The target was dihydrofolate reductase from Hyphomicrobiales: MSRVEIHGYAIVSDNDRIADATGHTPEVLRNDADWAYFQAELNRSDVTVLGRLGHEANPNPRNRVRIVLSSSSQGIERRVDGWWWNPQKLPWDEAIRRVLPHGGRVAVPGGRRVFDLFLGIGYDAFHLTRAEGVVVPDGIALFSQCDSGKSAETVLSDAGLKPGMRQVLDPSLPVSLVIWHR

The starting design was a 73-residue minibinder: QDPFYGYYFFRDDADDFDDDDDEDSIRALYQALEQLRAMIEYALENGDPEDAEEVLAEYNFYQEKLERYERRQ

Structure prediction before any mutation:
């Protein structure tokens, strides 16, 4: 059986937010070192999973392979711009077997509902970048469980992941990275 | 900053696997077209015509999607 590895990627504020209340990335979470790290990770990934609105908002001129979540699909289907998957009609194991029959790395960069879906499916790793000292009031949390006061780390730990060593991507903020592994 | 390596724009995807023609989709497509325009400008300024051609093809694809949504409005 070919191996599939699911890797999540997010930059969060100290209060575990990924976006402002309108769903946009706030300027205080934009960081060049994190961005370069994330882009390098996408280059190493075989497929990226996105919600439909995230797919529509983020052009793909490098023609990276995408799985796009949409209720308009009756399971999983190849369209001109990617693989369109309805998780309510076809389980992940069947969908990913179609897209990556020989296995590979799956990148999951959000948004919040996609992050939540893959908590249930199970991450093999989660690359958690933190803009330390930054608070985004009324922002959208990385996971829905963070709305009840759990930290992102507690959610990942409850999901069975363990933290690696803290790395500093940008000492000026700082922006730090912890890769959580199963 | 190099727009070919820009951030993913994260959005709260409430309910959200529906493939409908609502205002959110139109807003997302305008955002994408703006990024693509910046990518074209960057490629032309830096003398990389292959990048400009790739991005122009993507721009035309997104423009066609936007036109379909606007006709449904």
């Amino acid at each position: 059986m070919s191996r599939v590895e699911i890797h999540g990627y997010a930059i969060v504020s100290d209060n575990d937010r990924i976006a402002d209340a309108t769903g946009h990335t706030p300027e205080v979470l934009r960081n060049d070192a994190d961005w370069a790290y994330f882009q390098a990770e996408l280059n190493r990934s075989d497929v990226t999973v996105l919600g439909r609105l995230g797919h529509e908002a983020n052009p793909n001129p490098r023609n990276r392979v995408r799985i796009v979540l949409s209720s308009s699909s009756q399971g999983i289907e190849r369209r001109v711009d990617g693989w369109w998957w309805n998780p309510q009609k076809l389980p992940w194991d069947e969908a990913i077997r179609r897209v990556l029959p020989h296995g590979g790395r799956v990148a999951v960069p959000g948004g919040r509902r996609v992050f939540d879906l893959f908590l249930g499916i199970g991450y093999d790793a989660f690359h958690l970048t933190r803009a330390e000292g930054v608070v985004v009031p009324d922002g959208i949390a990385l996971f829905s469980q963070c709305d009840s006061g759990k930290s992102a780390e507690t959610v990942l730990s409850d999901a069975g992941l363990k933290p690696g060593m803290r790395q500093v991507l940008d000492p000026s903020l700082p922006v730090s990275l912890v890769i959580w592994h199963r | 900053q190099d727009p070919f390596y820009g951030y993913y724009f994260f959005r709260d995807d409430a309910d959200d696997f529906d493939d409908d023609d609502d205002e959110d989709s139109i807003r997302a497509l305008y955002q994408a077209l703006e990024q693509l325009r910046a990518m074209i400008e960057y490629a032309l300024e830096n003398g990389d015509p292959e990048d400009a051609e790739e991005v122009l093809a993507e721009y035309n694809f997104y423009q066609e999607k936007l036109e379909r949504y606007e006709r449904r409005q």

The site centred on target residues Arg52 to Arg62, with Trp35, Ser71 and Arg113 among the target's other points of contact. The binder engaged it through two helices and a long N-terminal loop rich in aromatic and acidic residues. All structures and effects on binding were computed, and none was measured. Below, target residues are identified as such, and all others belong to the binder.

## Mutant 1

Y8N+L36D ranked far worse than the starting design, the first incumbent, and yielded no reliable complex. Tyr8 in the loop had rested against target Phe38 and Asn58, and Leu36 in helix 1 against target Pro59. Small polar replacements probably suited this largely nonpolar packing poorly.

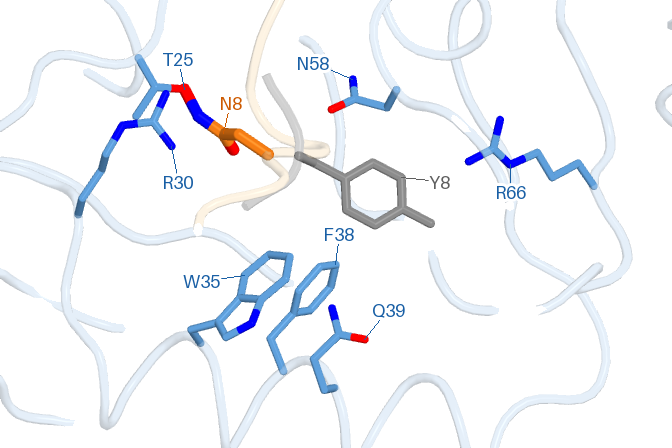
Y8N is shown near target Trp35, Phe38 and Asn58, with the old side chain gray, the new one orange and target residues blue. In every panel, a dashed line is a polar contact in that particular model; the text goes by what most predictions agree on, which may be fewer bonds.

## Mutant 2

D15E+A32V was predicted to be strongly deleterious, leaving the binder's placement uncertain. Asp15 had only grazed target Arg113, whereas Ala32 in helix 1 sat against target Ala57 and Pro59. Crowding by the branched valine was a plausible cause.

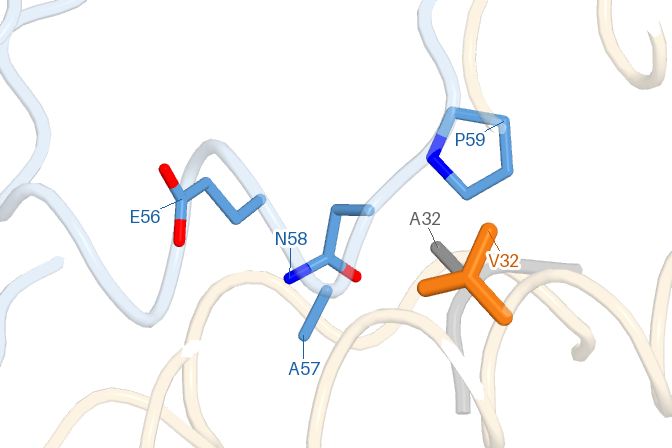
A32V is shown beside target Glu56 to Pro59.

## Mutant 3

F10W+R11E+D15S was predicted to be neutral and was not retained. Residue 10 moved from target Pro109 to target Gly23, His24 and Ala57, and residue 11 from target Leu53 to target Gly111 and Arg112. Ser15 remained peripheral. The loop apparently exchanged comparable contacts.

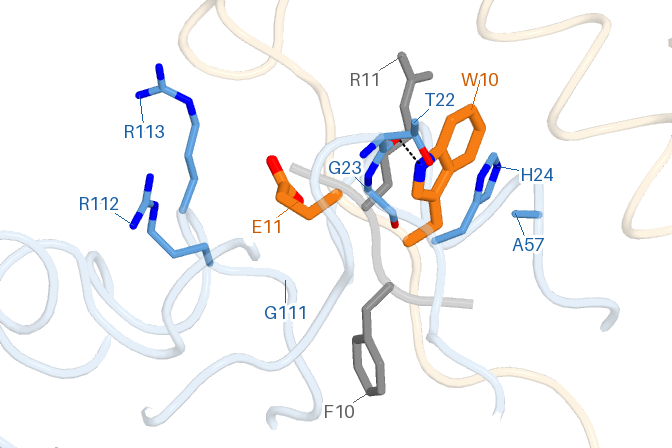
F10W+R11E is shown with target Gly23, His24, Gly111 and Arg112.

## Mutant 4

F10A+E58D ranked level with the incumbent, which stayed. Ala10 met target Thr25 instead of target Pro109, and the shorter Asp58 in helix 2 lost the hydrogen bond to the target's Asn60 backbone. A new salt bridge from Lys65 to target Glu56 may have compensated.

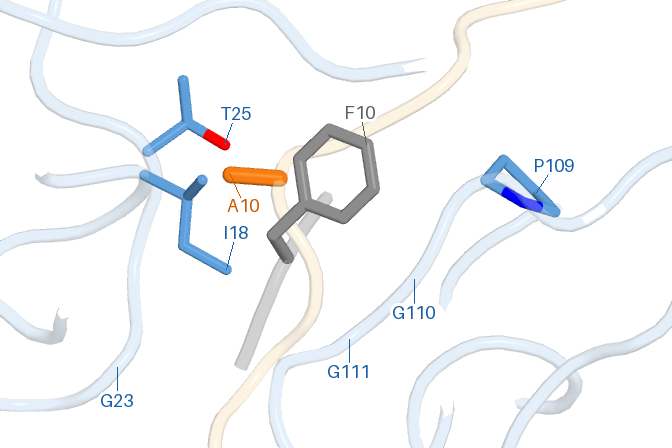
F10A is shown near target Thr25 and Pro109.

## Mutant 5

With F10W+Q35K+L36Y, the modelled interface deteriorated. Trp10 reached target Ile18, Ala19 and Gly110, while Lys35 and Tyr36 added hydrogen bonds to target Asn58 and Asn60, respectively. However, Ala32 left target Pro59 and Glu58 lost its bond to target Asn60, suggesting that extra bulk on helix 1 displaced existing contacts.

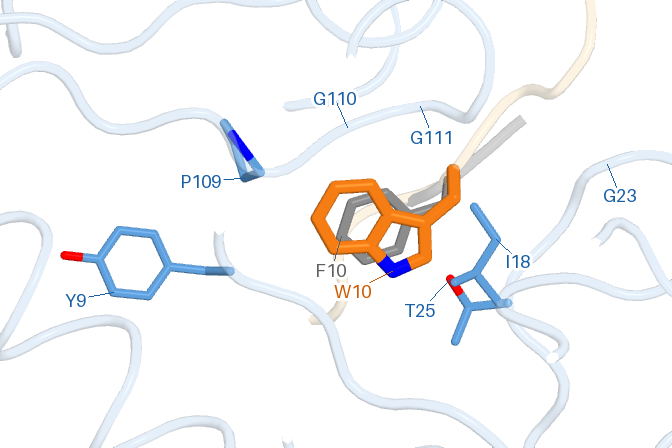
F10W is shown with target Ile18, Pro109 and Gly110.

## Mutant 6

F17W+A32G ranked better and became the incumbent. Like Phe17, Trp17 lay against target Leu69, Ser70 and Pro87 and bonded backbone to backbone with target Ser71, but it also reached target Gly51, Arg113 and Val114. Gly32 only brushed the surface that alanine had occupied, and the pose shifted. The larger indole probably filled its site better, although the two contributions were not separated.

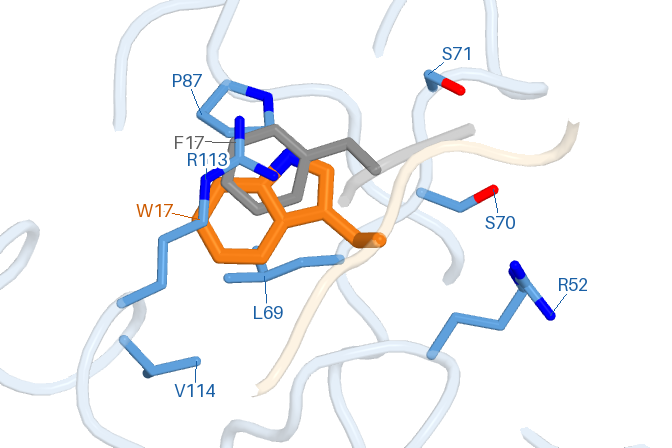
F17W is shown among target Leu69, Pro87, Arg113 and Val114.

## Mutant 7

F9N+D15L+L29D was predicted to be highly deleterious, and no dependable pose emerged. Phe9 had contacted a patch including target Trp35, Phe38 and Leu50, while Asp15 had bonded to the backbones of target Gly51, Gly54 and Gly111, which a leucine side chain cannot do. Leu29 had adjoined target Glu56, where aspartate risked repulsion.

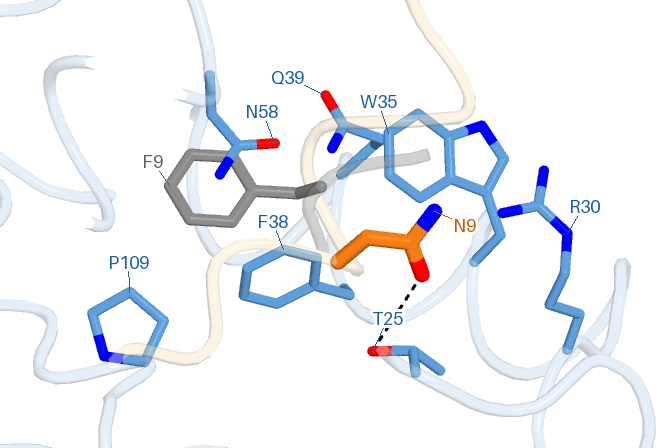
F9N is shown near target Trp35, Phe38 and Pro109.

## Mutant 8

The modelled interface deteriorated with F4W+W17S+E58Q. Ser17 gave up the tryptophan's extensive packing and scarcely reached target Ser71, probably the main cost. By comparison, residue 4 merely moved from target Arg62 to target Pro61, and Gln58 preserved the bond to target Asn60.

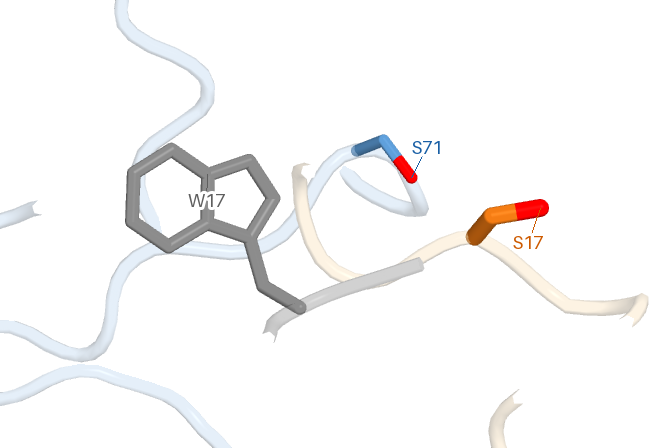
W17S is shown beside target Ser71, with the old binder superimposed on the new pose.

## Mutant 9

F4T+D12S+G32Y ranked far worse and could not be placed with confidence. Phe4 had leaned on target Arg62, and Asp12 had bonded to the target's Thr25 backbone. Tyrosine at position 32, like valine earlier, may have been too large to fit near target Ala57 and Pro59.

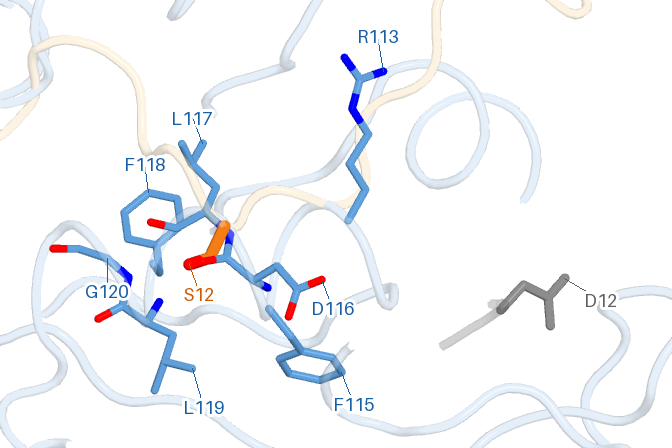
D12S is shown with target Arg113 and Phe115 to Gly120, with the mutant superimposed on the earlier pose.

## Mutant 10

Y8T+D13E was predicted to be neutral, and the incumbent remained. Residue 8 lost its packing against target Trp35, as did residue 13 against target Ile140. Neither contact therefore appeared essential.

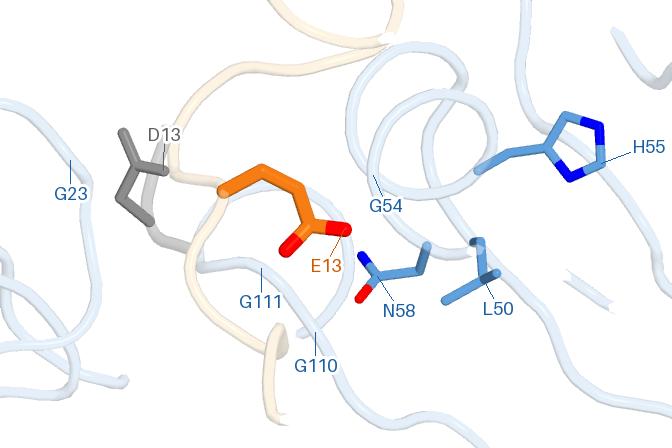
D13E is shown near target Gly23, Gly54 and Gly111.

## Mutant 11

F9Y+R11H+F61K left the ranking about unchanged and was not adopted. Tyr9 withdrew from the patch around target Phe38, His11 lost arginine's salt bridge to target Asp34, and Lys61 lost phenylalanine's contact with target Val80 and Asp81. The contacts did not explain why these losses were tolerated.

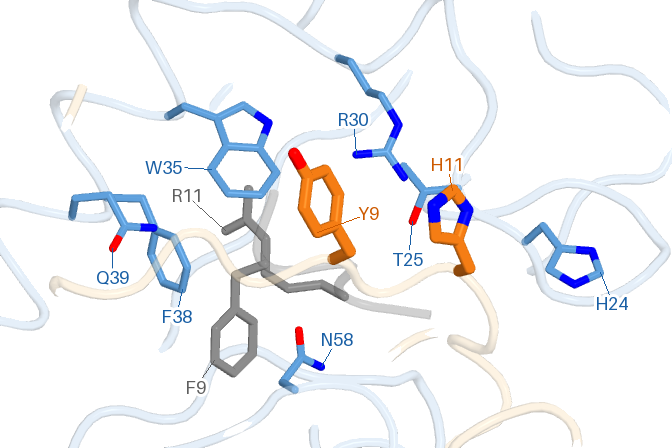
F9Y+R11H is shown with target Thr25, Trp35, Phe38 and Asn58.

## Mutant 12

L29K+M39V ranked much worse, with no trustworthy binding mode. Met39 had only skimmed target Pro61, so the loss of Leu29 against target Glu56 seemed the likelier cause. Lysine offered a complementary charge, but nonpolar packing may have mattered more.

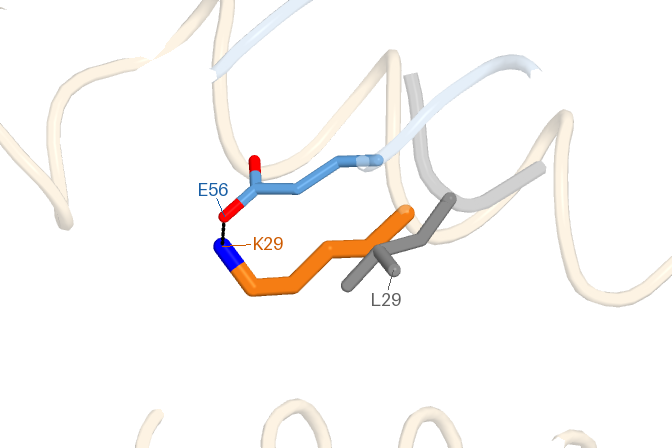
L29K is shown beside target Glu56.

## Mutant 13

F4V+D18E+G32R was predicted to be severely deleterious, leaving the pose unresolved. Valine removed the ring that had met target Arg62, and glutamate lengthened the side chain that had paired with target Arg113. Arg32 again introduced bulk where space was probably scarce.

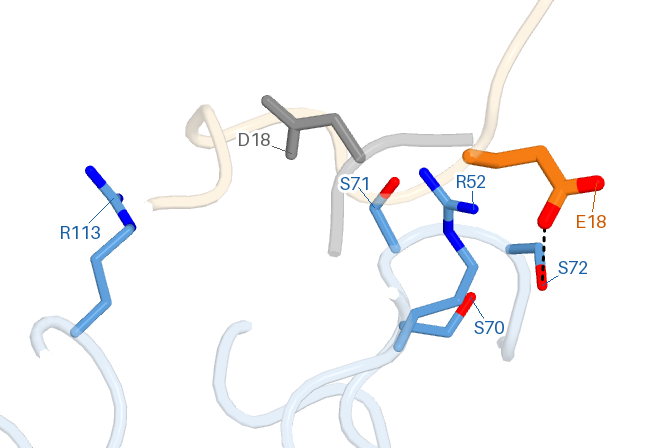
D18E is shown near target Arg52, Ser71 and Arg113.

## Mutant 14

Y8R+R11M ranked alongside the incumbent without replacing it. Met11 relinquished the salt bridge to target Asp34 and the packing against target Ala10 and Phe38, but Arg8 left target Trp35 and took these over. Either loop position could apparently supply the positive charge.

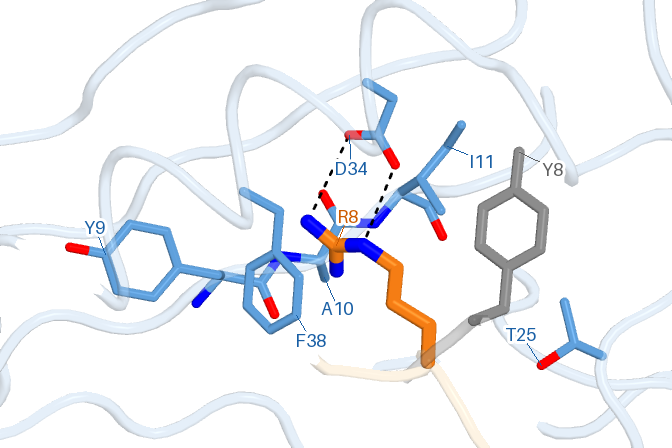
Y8R is shown with target Ala10, Asp34 and Phe38, with the old binder superimposed on the new pose.

## Mutant 15

Y8R+D12G+E54I was predicted to be beneficial, and all three mutations were carried forward. In helix 2, Ile54 traded a salt bridge with target Arg62 for nonpolar contact with target Pro61. Arg8 only grazed target Trp35, and Phe9 lost much of its packing. Gly12 gave up a bond to target Thr25, but Asp13 now bonded there, and Arg11 gained a bond to the target's Ala10 backbone. Glycine may have let the loop resettle, although no mutation was tested alone.

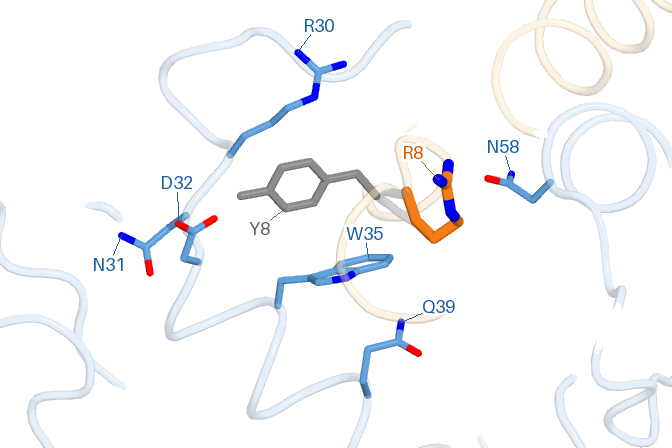
Y8R is shown near target Arg30, Trp35 and Gln39.

## Mutant 16

R11K+Y62A ranked worse than the new incumbent. Lys11 kept the salt bridge to target Asp34 but lost hydrogen bonds to target Ala10 and Thr25. Ala62 in helix 2 lost tyrosine's bonds to the target's His55 and Glu56 backbones and its packing against target Glu56 and Pro59. Either loss could have contributed.

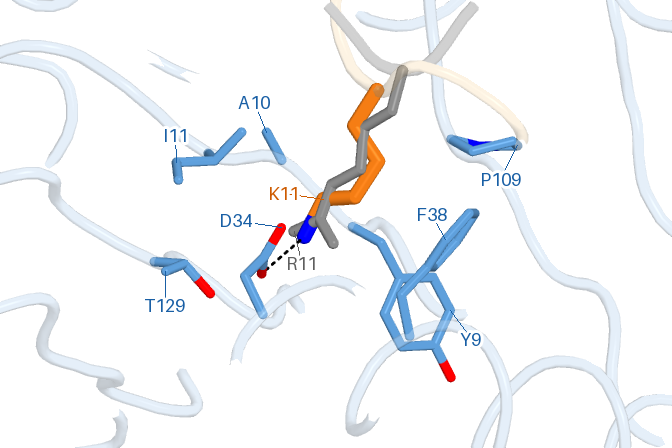
R11K is shown among target Tyr9, Ala10, Asp34 and Phe38.

## Mutant 17

With L29K+D51A, the modelled interface deteriorated sharply, and no credible pose remained. Ala51 removed the carboxylate that had paired with target Arg62. Lys29 also appeared in mutant 12, strengthening the inference that leucine mattered beside target Glu56.

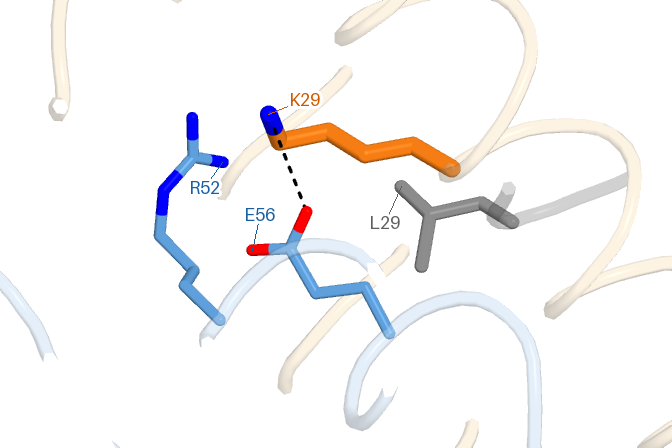
L29K is shown with target Arg52 and Glu56.

## The overall best design

The best design carried Y8R+D12G+F17W+A32G+E54I, had a confidently predicted interface and ranked far better than the start: QDPFYGYRFFRGDADDWDDDDDEDSIRALYQGLEQLRAMIEYALENGDPEDAEIVLAEYNFYQEKLERYERRQ

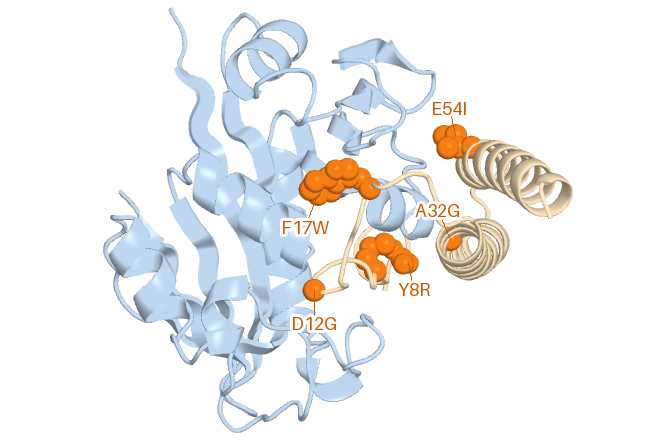
The final complex is shown with the target pale blue, the binder pale orange and side chains that differ from the start as orange spheres.

Because mutations always came in groups, preferences at single positions remained inferences. In the loop, the predictions favoured a large aromatic residue at position 17, with tryptophan spanning target Leu69, Pro87 and Val114. Aspartates surrounded it: Asp15 bonded to the target backbone, Asp16 and Asp18 paired with target Arg113, and Asp19 with target Arg52. Positions 8 to 13 were more permissive, and the positive charge facing target Asp34 appeared dispensable in one mutant.

On the helices, the predictions favoured glycine or alanine at position 32, leucine at 29 and 36 against target Glu56 and Pro59, and tyrosine at 62 for both packing and hydrogen bonding. The best design also placed nonpolar Ile54 against target Pro61 and acidic Asp51 against target Arg62. The changes to avoid, by these predictions, were a small residue at position 17 and, most consistently, charge at position 29 or bulk at position 32.